Q: The target is the energy transducer TonB from Terriglobales, possibly just one domain of it: MSFSRFKSWVARAALVAVIAASVTPSALADDRKIKSEVKPAYPELAKKMNVSGAVKVEIVITPAGTVKSAKALGGHPLLIEPSVEAAKKCKFEPGSGETTQVMTFNFKAAQ

The starting binder is a 126-residue nanobody: EVQLVESGGGLVQPGGSLRLSCAASGRTSSIIIWAWFRQAPGQEREFVAGIDFISNPPLYADSVRGRFTNSRDNSKNTLYLQMNSLRAEDTAVYYCAAISVDYSSGSPRPRLNIYWGQGTLVTVSS

Predicted complex (target, then binder):
Amino acid sequence: MSFSRFKSWVARAALVAVIAASVTPSALADDRKIKSEVKPAYPELAKKMNVSGAVKVEIVITPAGTVKSAKALGGHPLLIEPSVEAAKKCKFEPGSGETTQVMTFNFKAAQ
Amino acid sequence: EVQLVESGGGLVQPGGSLRLSCAASGRTSSIIIWAWFRQAPGQEREFVAGIDFISNPPLYADSVRGRFTNSRDNSKNTLYLQMNSLRAEDTAVYYCAAISVDYSSGSPRPRLNIYWGQGTLVTVSS
């Protein structure tokens, strides 16, 4: 039986939002390496209605590695806000200037 | 700005059938999910069945899958719940709900609203 829980288990037993690679190979040189990843909260209404899917978020990363802005490019409206909030809290390795890249947040209903 | 009115509830024997209707009016074009919930005495309101216009899969609670069918008539702005093989545990007040999205605020995040109907009582009793 699956370990399904709405709260993530420490041992990777639960649904976890996973960073998927951005569009490659046409943009590989632009991606900043993630230093600290924040997982989005799964909204209670979305859980009750079994709403799942991916949300793509375009982020602008400062030279210091903080997220300056985050904008959803697509995804289910119930899942957009938690994805944008999580993206804003992520930290990236420092760089020489601002970079723009896409994060993907995956939401899976109970397994 | 969305109004929902349920009808079709009543008393029915175990194994019987009922069809519930939910007529929608107002700004119905903004609805992204149109669903049925129910609340039995002493219990929390629970999801029953719904239509998700974004991803478009039929959504059913496990307890009603195979017995209830959710459908709509776009020309009448009406959502239906066909309930077959009814059981005593299906006794509840059934609520129609609509989730709408509002992009008019200029916000990068859509504003979500939920609208509820008044409810219609279904009693399954021998």

Where do they meet?

A: On a largely helical patch of the target. With each chain numbered sequentially, binder Ile33, Phe37 and Phe47 surround target Met49, and binder Asp52 hydrogen-bonds to target His76. The CDR3 loop covers target Leu45, Pro77, Leu78 and Ile80 and reaches Glu81 and Glu85. All structures and outcomes here are computed predictions, untested by experiment.

Q: What does P108T do in CDR3?

A: Predicted affinity holds steady. Binder Pro108 has no stable contact, while threonine rests against target Lys71 without evident benefit. The starting sequence remains the working design, the base for the next variant.

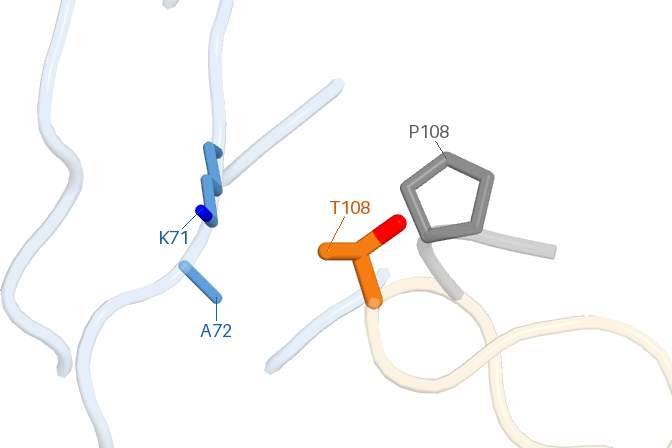
P108T beside target Lys71 and Ala72, with the old side chain gray, the new one orange and target residues blue. In every panel, a dashed line is a polar contact in that particular model; the discussion ignores those that don't recur across predictions.

Q: What about D52E+R109K?

A: The calculation disfavors the pair, so it is dropped. Binder Asp52 bonds to target His76, and binder Arg109 forms salt bridges with target Glu81 and Glu85. The variant cannot be placed reliably. Both charges are preserved, so side-chain length or shape may matter, at either position.

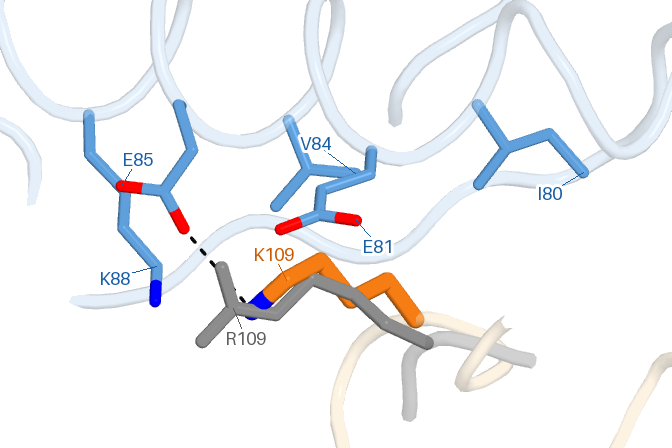
R109K with target Ile80, Glu81, Val84, Glu85 and Lys88.

Q: And I54V+P108T+L112I?

A: Predicted affinity rises, and this becomes the working design. Val54 in CDR2 keeps isoleucine's contacts with target His76 and Pro77, and Ile112 in CDR3 keeps leucine's with target Pro77 and Leu78. Binder Thr108 grazes target Lys71, Ala72 and Ile80, while binder Ile99 gains target Met49. Since P108T alone is neutral, the reshaped hydrophobic side chains may fit better, but no single replacement can take the credit.

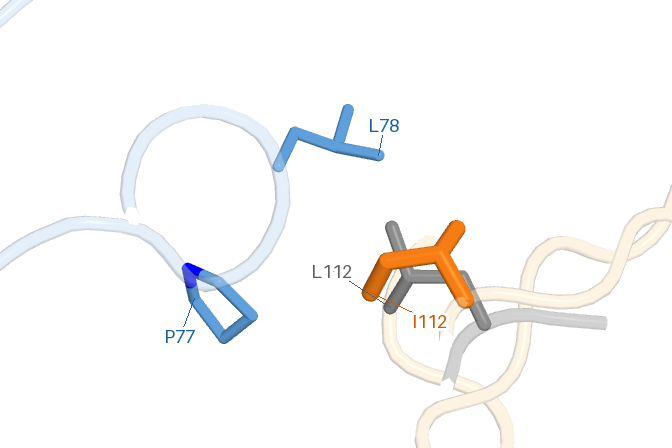
L112I with target Pro77 and Leu78.

Q: How does S55N+I114V fare?

A: It is predicted to boost binding, and both replacements are kept. In CDR2, Ser55 has no lasting contact, whereas the longer asparagine hydrogen-bonds to the backbone of target Ser52. In CDR3, Val114 touches target Leu45 more lightly than isoleucine does. The new bond is a plausible cause, though the pair leaves that unresolved.

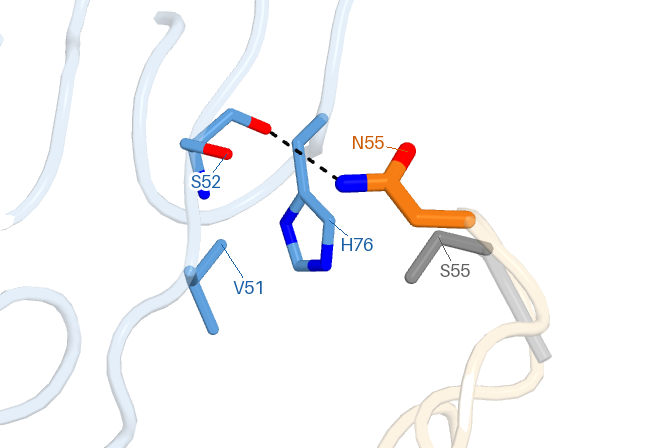
S55N with target Val51, Ser52 and His76.

Q: What happens with I32V+L59W+T108K?

A: Predicted affinity falls sharply, and the variant is discarded. Binder Leu59 only brushes target Met49; tryptophan bonds to that residue's backbone and lies against Asn50 and Val51. But the pose shifts: binder position 32 loses target Pro77, position 108 loses target Lys71, and binder Asp52 and Val54 both leave target His76. The new contacts apparently cannot repay those losses.

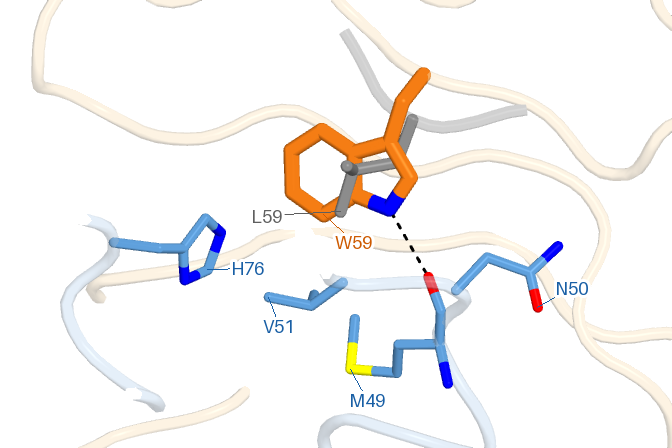
L59W with target Met49, Asn50, Val51 and His76, the old binder laid onto the new pose.

Q: And S104P, in CDR3?

A: It is predicted to be harmful and is left out. Neither serine nor proline touches the target consistently, so contacts do not explain this. Proline might restrict the loop's shape.

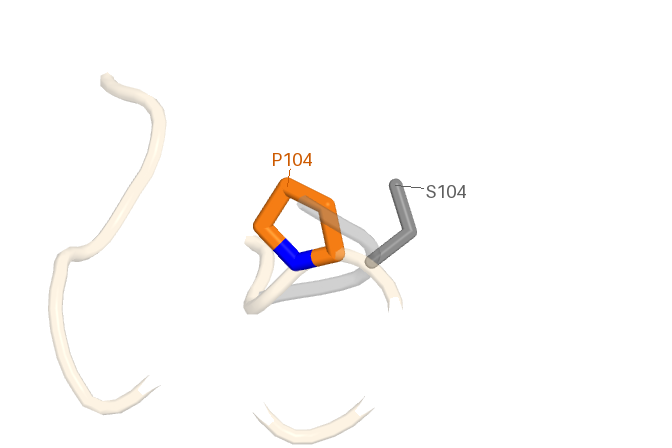
S104P, with no target residue close enough to draw.

Q: What comes of I33G+V54F+P110W?

A: This variant is far inferior by the score and is not kept. In the working design, binder Ile33 meets target Met49, binder Val54 meets target His76 and Pro77, and binder Pro110 meets target Pro77 and Ile80. Afterward, no dependable pose emerges. Glycine may leave a hole and the aromatic rings may crowd the site, but their effects cannot be separated.

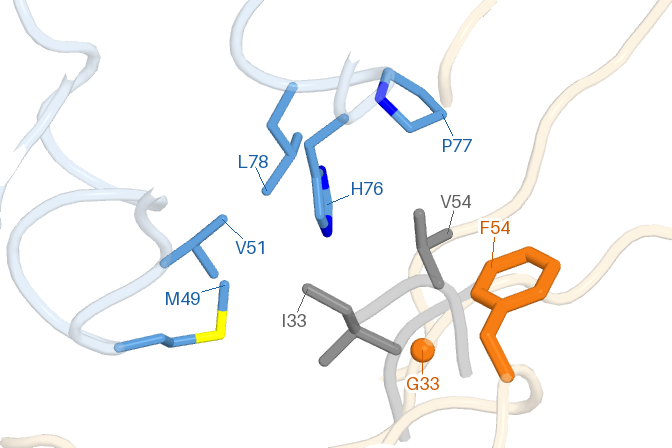
V54F and I33G laid onto the earlier design's pose, with target Met49, Val51, His76, Pro77 and Leu78.

Q: How about I32L+D52Y+Y103F?

A: It is strongly disfavored by the calculation, so the working design stands. Beforehand, binder Ile32 leans on target Pro77, which binder Tyr103 skims, and binder Asp52 bonds to target His76. The variant's placement is uncertain. Both variants that replace Asp52 share this problem, suggesting that its short carboxylate matters, although each carries other replacements.

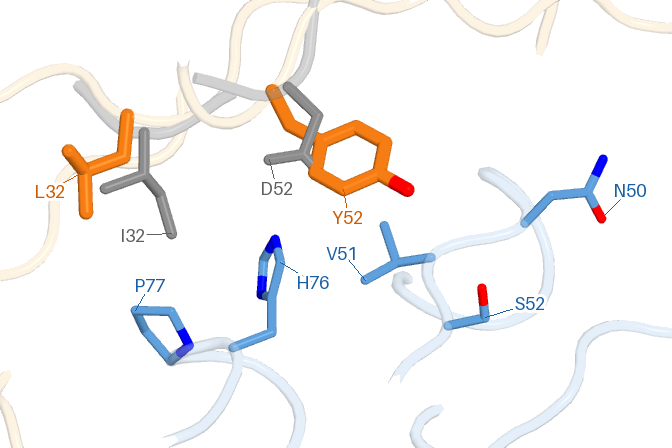
D52Y and I32L laid onto the earlier design's pose, with target Asn50, Val51, Ser52, His76 and Pro77.

Q: What does V101A do?

A: The calculation favors it, and it joins the working design. Valine at this CDR3 position hardly touches target Pro77, yet the smaller alanine sits against it. Binder Thr108 also gains a hydrogen bond to the backbone of target Ala72. Less bulk may let the loop settle closer.

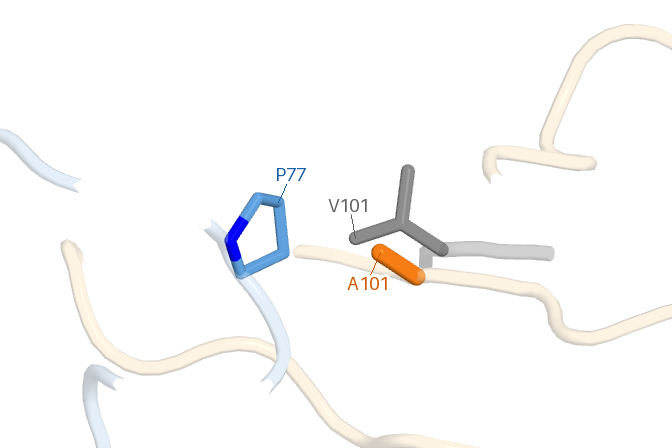
V101A with target Pro77.

Q: And V114L?

A: It is predicted to diminish binding, so valine stays. Either side chain contacts target Leu45, but with leucine, binder Phe37 loses Leu45 and binder Thr108 loses its bond to target Ala72. The longer side chain seems to disturb the fit elsewhere.

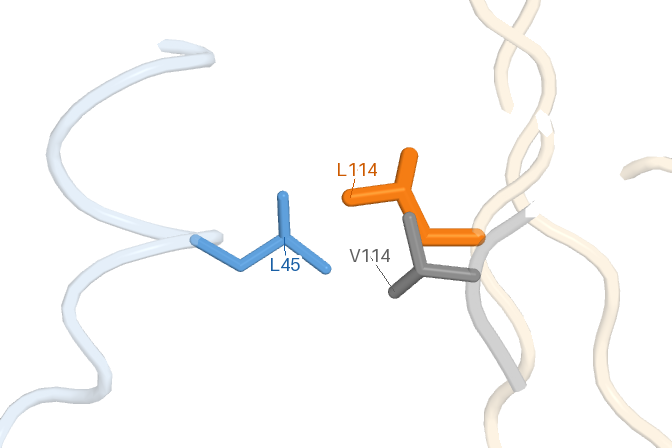
V114L with target Leu45.

Q: What about S105P?

A: It is predicted to be harmless, but brings no gain and is not adopted. Neither residue at this CDR3 position engages the target steadily. The loop apparently tolerates proline here better than at position 104.

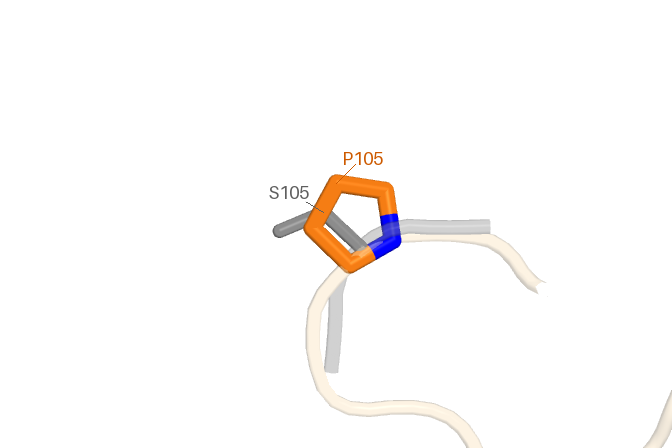
S105P, with no target residue near enough to show.

Q: How does V54T+L59I turn out?

A: Predicted affinity falls, and neither is kept. Binder Thr54 trades valine's packing against target His76 and Pro77 for a hydrogen bond to His76. Binder position 59 moves from a faint touch on target Met49 to contact with Asn50. Binder Ala35 gains target Met49, but binder Ile99 loses it, and binder Phe37 loses target Leu45. Lost nonpolar packing may outweigh the new bond.

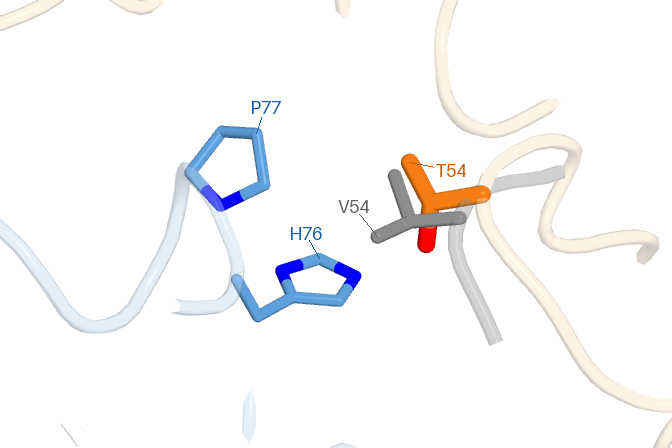
V54T with target His76 and Pro77.

Q: And R109V?

A: It is superior by the score and enters the working design. Binder Arg109 forms salt bridges with target Glu81 and Glu85 and touches Val84, but lies near the similarly charged Lys88. Valine instead nestles against target Ile80, Glu81 and Val84. Exposed salt bridges often contribute little, so compact packing and relief from repulsion are plausibly worth more here.

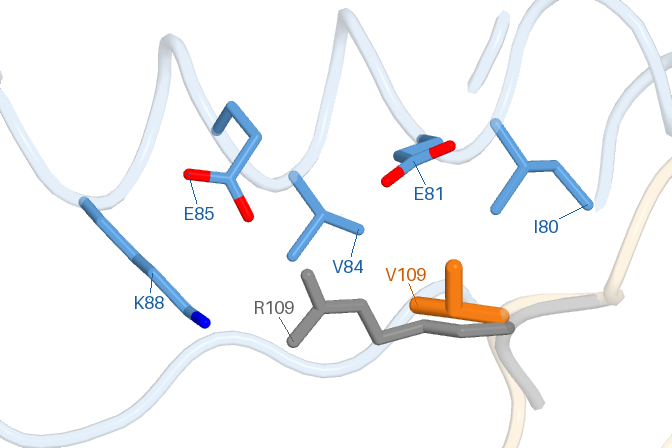
R109V with target Ile80, Glu81, Val84, Glu85 and Lys88.

Q: What does L59F do?

A: Predicted affinity is essentially unchanged, so leucine stays. Phenylalanine makes fuller contact with target Met49, but binder side chains already surround that methionine, perhaps leaving little to gain.

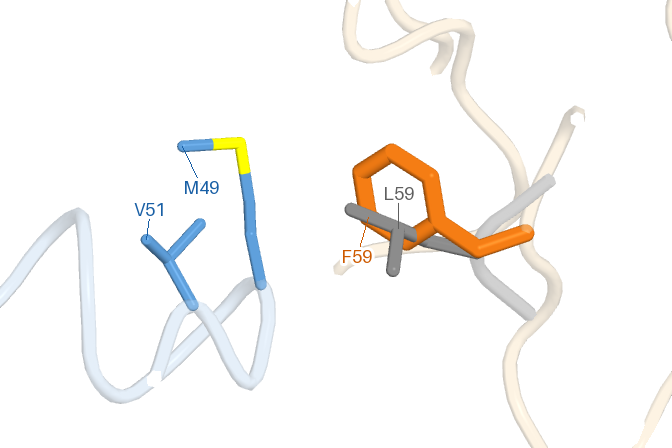
L59F with target Met49 and Val51.

Q: What about P57V, in CDR2?

A: The calculation has no clear preference, and proline is retained. Neither residue holds a target contact. Elsewhere, binder Arg45 loses a backbone hydrogen bond to target Lys48, and binder Ile99 and Val114 lose target Leu78 and Leu45, respectively. The contacts do not explain why this costs so little.

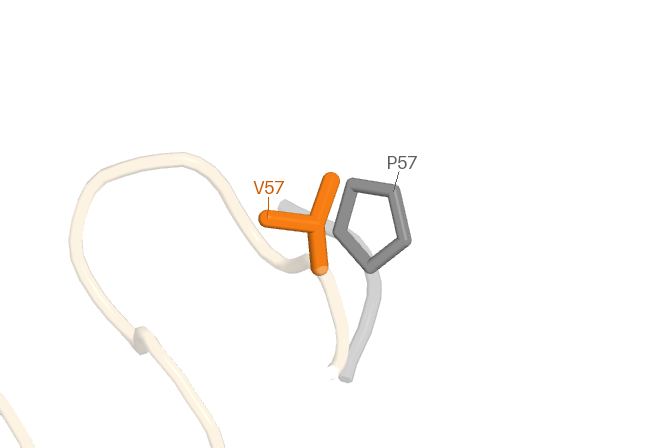
P57V, with no target residue within drawing range.

Q: And N56R+S100T+N113T?

A: The variant is about level by the score and is not carried forward. Binder position 56 in CDR2 and positions 100 and 113 in CDR3 lack persistent target contacts before and after, which fits the outcome.

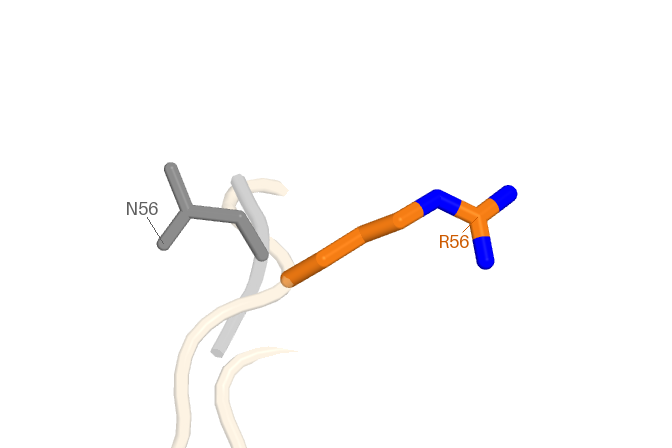
N56R, with no target residue close enough to appear.

Q: Which design is best overall?

A: The one carrying I54V+S55N+V101A+P108T+R109V+L112I+I114V, which is far superior to the start by the score and has a confidently predicted interface: EVQLVESGGGLVQPGGSLRLSCAASGRTSSIIIWAWFRQAPGQEREFVAGIDFVNNPPLYADSVRGRFTNSRDNSKNTLYLQMNSLRAEDTAVYYCAAISADYSSGSTVPRINVYWGQGTLVTVSS

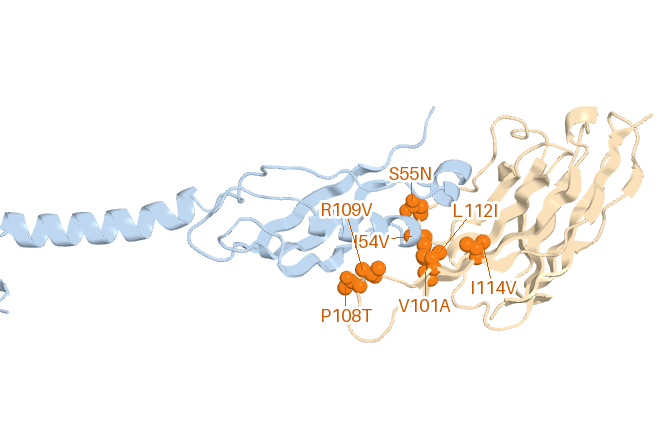
The final complex, with the target pale blue, the binder pale orange and side chains that differ from the start as orange spheres.

Q: What does this target want from a binder?

A: The predictions favor a close hydrophobic fit around two patches. Target Leu45 and Met49 are covered by binder Ile33, Ile99 and Val114 and the framework aromatics Phe37 and Phe47. Target Pro77, Leu78, Ile80 and Val84 take small or medium nonpolar side chains: binder Ile32, Val54, Ala101, Val109, Pro110 and Ile112. The clearest evidence is for alanine at 101 and valine at 109, each favored as a lone replacement.

Around that core, the favored designs use short polar side chains for hydrogen bonds: binder Asp52 to target His76, and binder Thr108 to the backbone of target Ala72. Binder Asn55 is less certain, since its bond is absent from the final interface.

The predictions argue against leucine at binder position 114 and proline at 104. Less directly, because those replacements come in groups, they also discourage replacing Asp52, stripping the side chain from 33, making 54 polar or aromatic, and putting tryptophan at 59 or 110. An added contact alone does not guarantee a predicted gain.